Target, the acetyltransferase YpeA from Moraxella cuniculi: MVVILDGKTACQWHDLLVHLAYLEQSALPDDAWQVGSIKTMLGQFGAAVAVVVAAKPIDGAMRGDCLQGEAATMWLQQSLADNQLSIVAYCLFQVVFETAEIHRIGTHPDYHRRGLATRLMTAVNQSVAAAGAERLLLEVRADNVAAIGLYQRQGFEPIDVREGYYRTDDGQSVDALIMQQRIHD

Starting binder, a nanobody (VHH): QVQLQESGGGLVQAGGSLRLSCAASGRTFSDYSTGWFRQAPGKEREFVAAISAKSGKTYDADSVKGRFAISRDNAKNTVYLQMNSLKPEDTAVYYCAAVRYLRFMESPDRYDYWGQGTQVTVSS

Co-folded model of the target and the binder:
């Protein structure tokens, strides 16, 4: 099940930020964002987060493949406080008018190969389309062949290159590849 | 290539008004969203306002909301910043910036083209 939270709510929720930082460390150990970076991003205009919960039976009115809004937020808060579910995948994204961007996406290593990335992307696409986005963007290191291949299979295509955008620890530069997926009606 | 040139800065008394202009050269300026930033001495660049090229929607920083208005004239390839009810703390060099895809609109790192800046000084 996917739960979508608006960024303003999520950036004030310290326990959620800690869970997301743990997932970042688990999924992307060489480049993990910390609580502060996650909070700052989620505080921006149009920011949101999608989380995949490892389902325990959903009580009462909380049903469906993707949930959002105040009732879903309160249900997730209570369920995490009661230790009744785990967050196993996430996507930090933003919609600014007609353009959406994925800033971070990750799945806990123990939950790979279960279609969770596809479920996240489906929910994010529906959310950004409902918000009026016409395109979904991401930036990826040009040398990250595995990630580029994955995004291409998900329907992203390269549209731009930012030369020397990243710096490595040894002082070398790596280009950023800008990839796009058009939002279909 | 987009080249940007600000104008309209100057000295004004507190409570006064100025209109800044950001003139763009380039055949594709209509594809570029524009932001205004400002930098006071000893401070980092601060987001002021942005306007989307495609939708024309605008977003203003809280510090200027209700006092400043960003607007765009595509026929003139110009973006404006109308500044009303000016305060001494609005004193800064004002920069316009452009980007094809407006994303992290408050972050200077997400803008690809910058003007040279225009000084605005608000006396008390």
């Amino acid at each position: 099940m996917v739960v979508i939270l608006d960024g303003k709510t999520a950036c004030q929720w310290h326990d959620l930020l800690v869970h997301l930082a743990y997932l970042e460390q688990s999924a992307l150990p060489d480049d993990a964002w910390q609580v502060g970076s996650i909070k700052t991003m989620l505080g921006q205009f149009g920011a949101a987060v999608a989380v995949v919960v490892a389902a325990k039976p959903i009580d009462g009115a909380m049903r469906g493949d993707c949930l959002q809004g105040e009732a879903a937020t309160m249900w997730l808060q209570q369920s995490l406080a009661d230790n009744q579910l785990s967050i196993v995948a996430y996507c930090l994204f933003q919609v600014v008018f007609e353009t959406a961007e994925i800033h971070r996406i990750g799945t806990h290593p123990d939950y790979h190969r279960r279609g969770l990335a596809t479920r996240l992307m489906t929910a994010v696409n529906q959310s950004v389309a409902a918000a009026g986005a016409e395109r979904l963007l991401l930036e990826v290191r040009a040398d990250n062949v595995a990630a580029i291949g994955l995004y291409q299979r998900q329907g992203f295509e390269p549209i731009d290159v930012r030369e020397g955008y990243y710096r490595t620890d040894d002082g070398q530069s790596v280009d950023a590849l800008i990839m796009q997926q058009r939002i279909h009606d | 290539q987009v080249q940007l040139q600000e104008s309209g800065g100057g000295l004004v008394q507190a409570g006064g008004s100025l209109r800044l202009s950001c003139a763009a050269s380039g055949r594709t300026f209509s594809d570029y969203s524009t932001g205004w930033f400002r930098q006071a001495p000893g401070k980092e660049r601060e987001f002021v306002a942005a306007i989307s090229a495609k939708s024309g929607k605008t977003y203003d920083a809280d510090s200027v909301k209700g006092r400043f208005a960003i607007s765009r004239d595509n026929a003139k390839n110009t973006v404006y910043l109308q500044m009303n009810s000016l305060k001494p703390e609005d004193t800064a060099v004002y920069y316009c910036a452009a980007v094809r895809y407006l994303r992290f609109m408050e972050s200077p790192d997400r803008y690809d083209y910058w003007g040279q800046g225009t000084q605005v000084t608000v006396s008390s």

The site on YpeA lay across several strands and their neighboring loops. It combined hydrophobic side chains (F45, V96, F97, L137) with acidic ones (E98, E101, E134, E139) and the arginines R135 and R162. The nanobody approached it with CDR2 and CDR3.

Structures and binding changes were all computed, and none was confirmed by measurement. Numbering is sequential along each chain, not by an antibody scheme. Below, residues belong to the binder unless marked as the target's. The starting binder served as the first lead.

## Trial 1: positions 59 and 105

Y59->M + M105->T was predicted to destabilize the complex. Both original residues had rested against target F45, and the mutant could not be placed reliably. Losing an aromatic ring and shortening the methionine may have left that phenylalanine poorly covered.

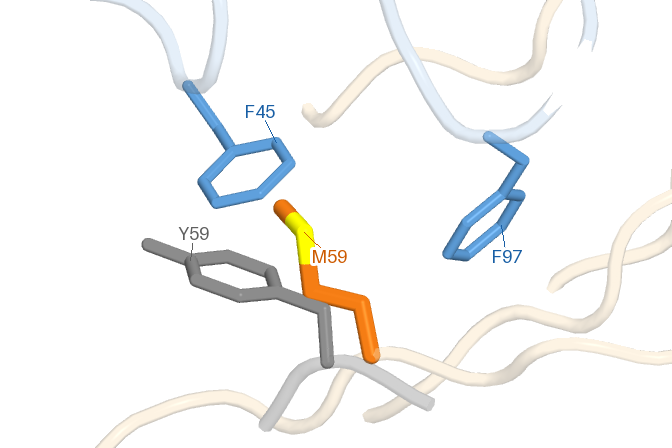
Y59->M near target F45 and F97, with the old side chain gray, the new one orange and target residues blue. Throughout, dashed lines are the polar contacts of just the one model drawn; the text counts only contacts that most of the models share.

## Trial 2: positions 52, 101 and 112

S52->A + Y101->W + D112->N underperformed in silico, with no dependable binding geometry. Alanine lacked the hydroxyl with which S52 had hydrogen-bonded to target E98, and tryptophan added bulk where Y101 had met target R135 and L137. D112 had only grazed target R162.

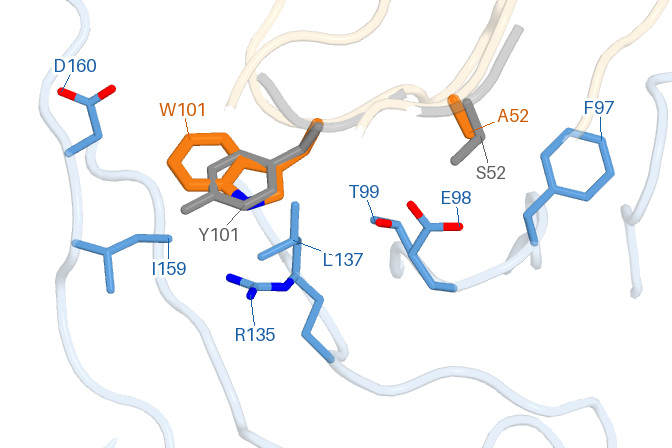
Y101->W and S52->A with target F97, E98, R135 and L137.

## Trial 3: positions 52 and 105

S52->R + M105->D was predicted to destabilize the complex strongly, and its arrangement was uncertain. Arginine may have been too long for serine's place by target F97 and E98, while aspartate put a charge where methionine had covered hydrophobic target F45.

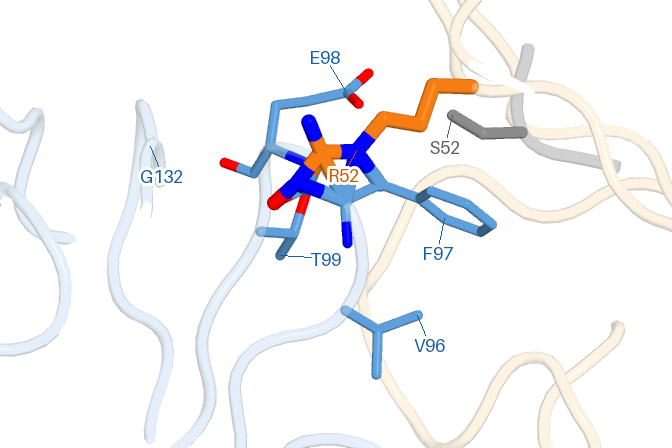
S52->R beside target V96, F97 and E98.

## Trial 4: positions 103 and 104

R103->T + F104->Y outperformed the start in silico and became the current lead. Threonine gave up arginine's salt bridges to target E101 and E139, but hydrogen-bonded to the former, touched target T99 and escaped the like charge of target R162. Y104 kept contact with target Q44 and H103, adding target M41 and a backbone hydrogen bond with target Q94. R100 and Y101 also engaged target D160, so the gain had several possible sources.

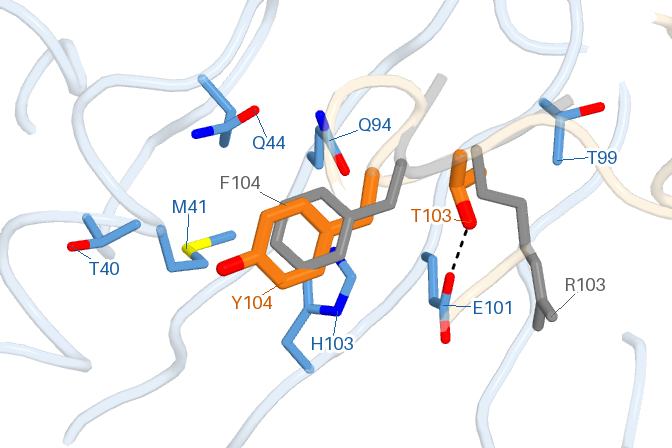
R103->T and F104->Y with target M41, Q44, Q94, T99, E101 and H103.

## Trial 5: positions 103 and 105

T103->N + M105->F fell far below the current lead in silico. Both new side chains settled on target V96, abandoning the hydrogen bond to target E101 and the contact with target F45.

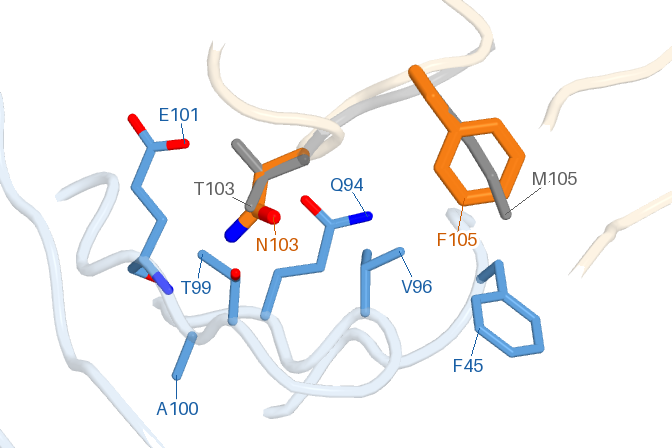
T103->N and M105->F near target F45, V96 and E101.

## Trial 6: positions 52, 59 and 101

For S52->T + Y59->M + Y101->R, the prediction was a large destabilization, without a trustworthy structure. Y101 had spanned target R135, L137, I159, D160 and I178, a partly hydrophobic patch that may suit a ring better than a positive charge. The CDR2 mutations also altered residues touching target F97 and F45.

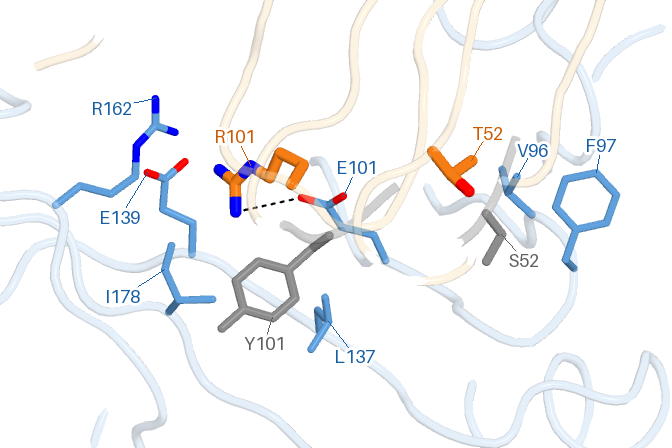
Y101->R and S52->T with target F97, L137 and I178.

## Trial 7: positions 104, 105 and 107

Y104->A + M105->L + S107->N was predicted to stabilize the complex, and all three were carried forward. Leucine reached target F45, V96 and F97, where methionine had met only the first. Alanine retained just faint contact with target Q44, Q94 and H103, and N107 newly brushed target Q44. E106 gained a hydrogen bond to the backbone of target F45. Broader hydrophobic contact plausibly helped, and a ring at 104 appeared dispensable.

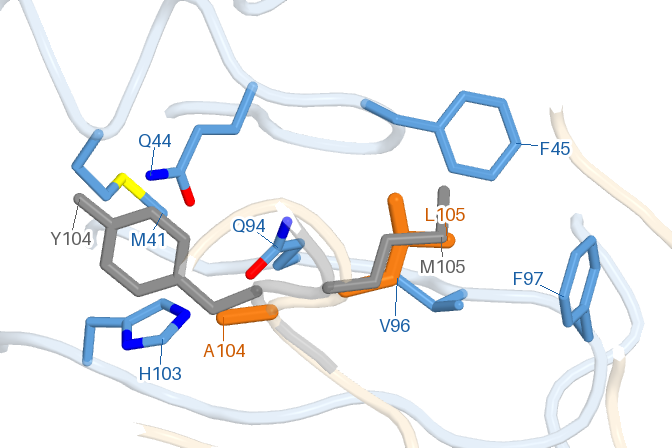
Y104->A and M105->L with target Q44, F45, V96, F97 and H103.

## Trial 8: positions 105 and 112

L105->W + D112->Q underperformed badly in silico, leaving the binder's placement unclear. Tryptophan may have overfilled leucine's space among target F45, V96 and F97. Neutral glutamine also could not keep the salt bridge that D112 made with target R162 in the current lead.

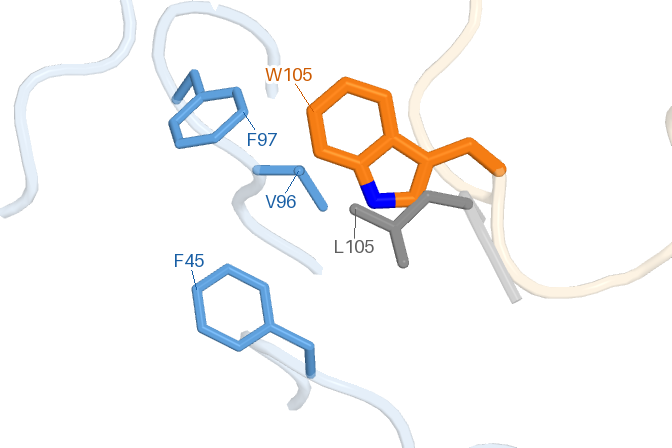
L105->W against target F45, V96 and F97.

## Trial 9: positions 54, 58 and 106

K54->E + T58->F + E106->N was predicted to destabilize the complex. The charge reversal traded a salt bridge with target E134 for one with target R135, but set a carboxylate near target E98 and E134. N106 lost hold of target Q44 and F45, and S52 lost its hydrogen bond to target E98. Position 58 stayed peripheral.

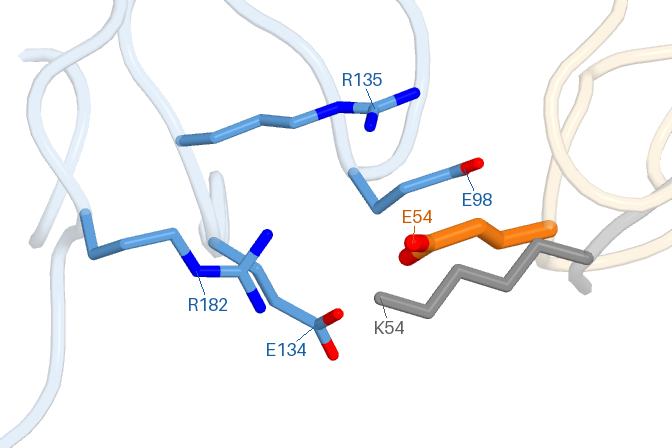
K54->E among target E98, E134 and R135.

## Trial 10: positions 103, 104 and 106

In silico, T103->R + A104->F + E106->G underperformed the current lead. Arginine regained its salt bridges to target E101 and E139, and phenylalanine lay against target Q44, Q94 and H103. However, G106 made no lasting contact and L105 slipped off target F97, losses that may have outweighed the gains.

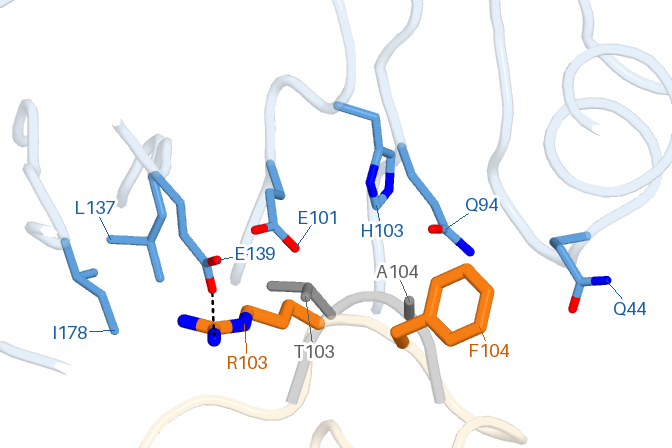
T103->R and A104->F with target Q44, Q94, E101, H103 and E139.

## Trial 11: positions 101 and 105

Y101->Q + L105->Y was predicted to be strongly destabilizing, and no convincing complex emerged. Glutamine removed the ring lying over target L137, I159 and I178, while tyrosine brought bulk and a hydroxyl to leucine's hydrophobic patch.

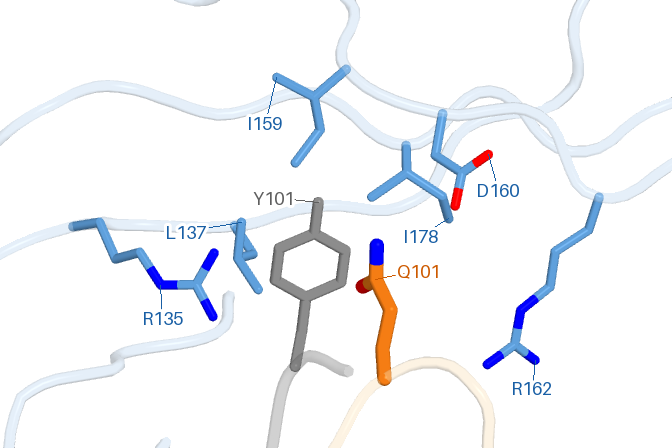
Y101->Q near target R135, L137, I159 and I178.

## Trial 12: positions 57 and 103

K57->R + T103->L underperformed by a wide margin in silico. R57 touched target F97 as lysine had. L103 spread over target V96, T99, A100 and E101 but could not hydrogen-bond to the glutamate, and L105 lost target F97. That acidic neighbor probably favored a polar partner.

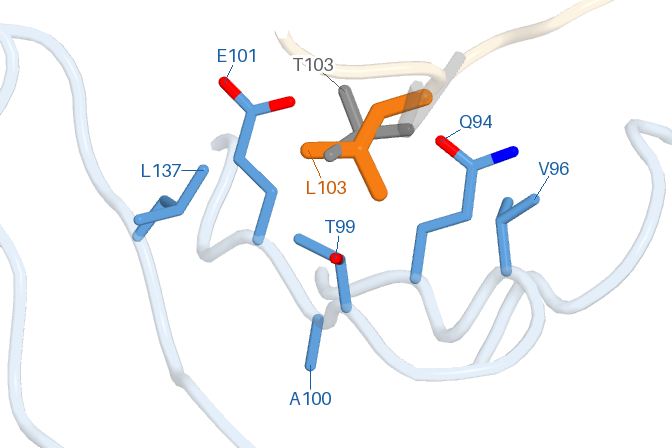
T103->L with target V96, T99, A100 and E101.

## Trial 13: positions 105 and 107

L105->Y + N107->K was predicted to destabilize the complex severely, with the docking left unresolved. N107 had only skimmed target Q44, so suspicion fell mainly on tyrosine crowding target F45, V96 and F97, though its effect was not isolated.

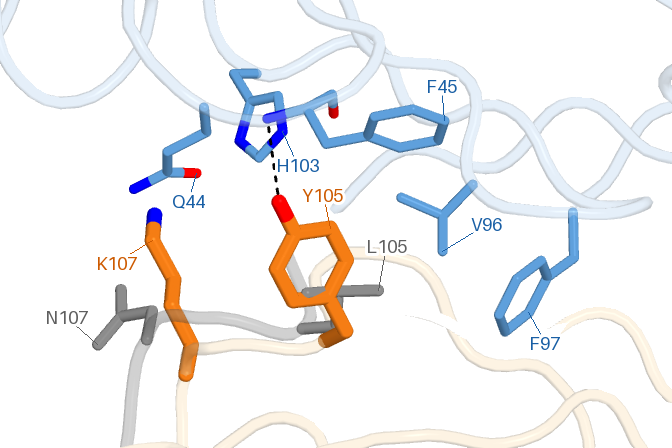
L105->Y and N107->K near target Q44, F45, V96 and F97.

## Trial 14: positions 52, 55 and 112

S52->H + S55->F + D112->E did far worse than the current lead in silico and yielded no reliable model. Both serines had hydrogen-bonded to target E98, and rings probably fitted poorly there. Glutamate kept the charge that had paired with target R162, but lengthened the side chain.

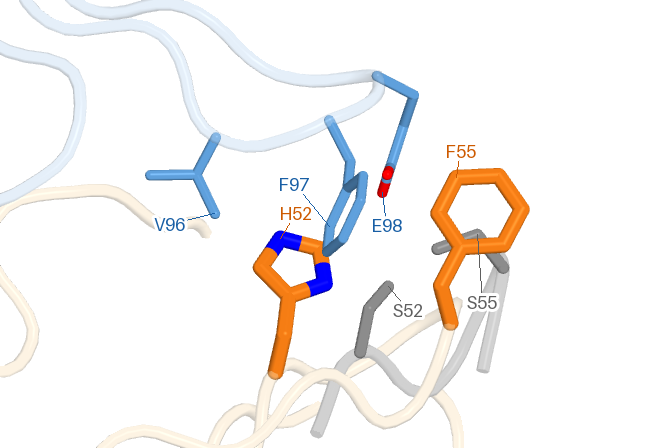
S55->F and S52->H beside target F97 and E98.

## Trial 15: positions 58, 102 and 106

The combination T58->R + L102->F + E106->D underperformed in silico. Position 102 left target V96 and F97 for target E101, L137, E139 and I178, and K54 lost its salt bridge to target E134. D106 made none of glutamate's contacts, suggesting that reach mattered beyond charge. R58 remained at the margin.

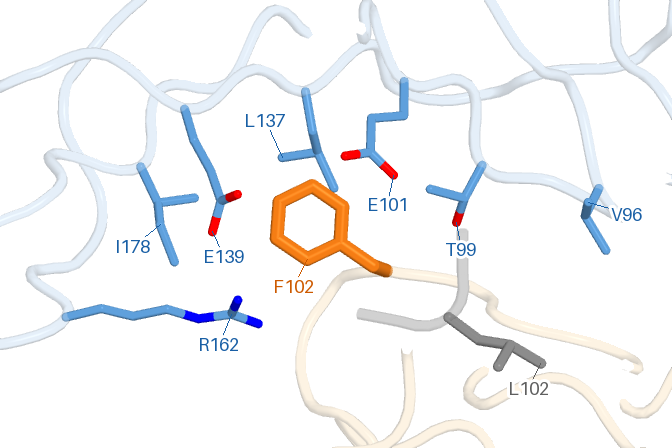
L102->F with target V96, E101, L137, E139 and I178.

## Trial 16: positions 59 and 110

A large predicted destabilization followed Y59->F + R110->G. F59 still rested against target F45, but glycine erased the salt bridges to target E101 and E139 and a backbone hydrogen bond with target R162. This seemed the likelier cause, although S52 and K54 also lost their polar links to target E98 and E134.

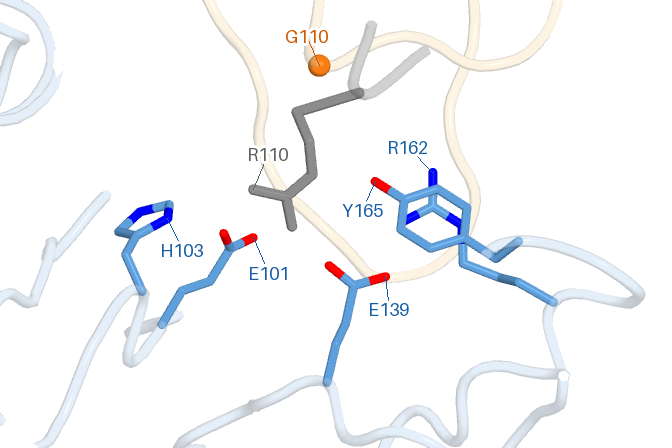
R110->G near target E101, E139 and R162.

## Trial 17: positions 58, 101 and 110

T58->I + Y101->L + R110->W underperformed heavily in silico, and the binder found no well-defined position. Tryptophan could not replace arginine's charge pairing with target E101 and E139, and leucine offered less surface to the patch around target L137. T58 had hardly met the target.

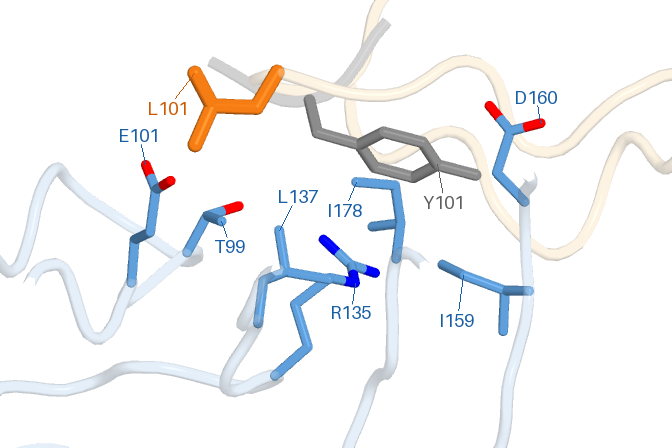
Y101->L with target R135, L137, I159 and I178.

## Trial 18: positions 103 and 112

T103->R + D112->Q was predicted to stabilize the complex, and both were kept. R103 again bridged target E101 and E139, despite nearby target R162. Q112 only grazed target D160, while D109 took over the salt bridge to target R162 and hydrogen-bonded to target Y165. Each mutation had appeared in an underperforming combination (trials 10 and 8), so their value may have depended on A104, L105 and E106 staying intact, or on each other.

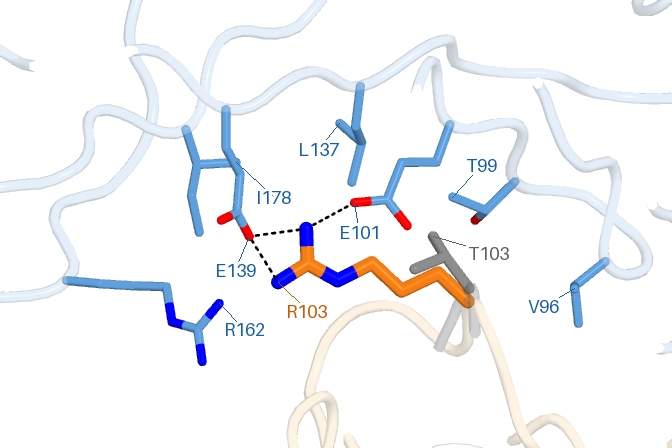
T103->R with target E101, E139 and R162.

## The resulting design

Trial 18 gave the best design, which far outperformed the start in silico and had a well-defined modelled interface. Its net mutations were F104->A + M105->L + S107->N + D112->Q.

Final sequence: QVQLQESGGGLVQAGGSLRLSCAASGRTFSDYSTGWFRQAPGKEREFVAAISAKSGKTYDADSVKGRFAISRDNAKNTVYLQMNSLKPEDTAVYYCAAVRYLRALENPDRYQYWGQGTQVTVSS

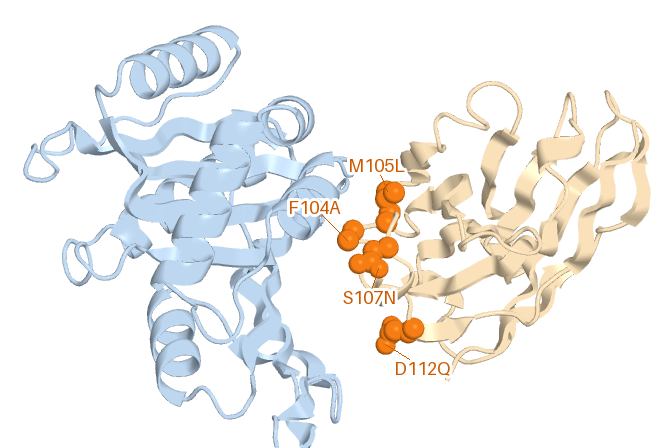
The final complex, with the target pale blue, the binder pale orange and side chains that differ from the start as orange spheres.

## What the target wants

Every trial combined mutations, so single-position preferences remain inferences. The predictions favored covering target F45, V96 and F97 with leucines at 102 and 105, flanked by Y59 and K57, and laying Y101 over target R135, L137 and I159.

Around that core, they favored small hydroxyl residues at 52 and 55 for target E98, lysine at 54 for target E134, and glutamate at 106 to reach the target F45 backbone. Target E101 and E139 were best served by arginine at 110 together with arginine at 103, where threonine also worked. An aspartate, finally D109, paired with target R162, and alanine sufficed at 104.

The predictions argued against combinations that put aromatic or polar residues at 105, enlarged the CDR2 serines, shortened E106, or replaced Y101 or R110.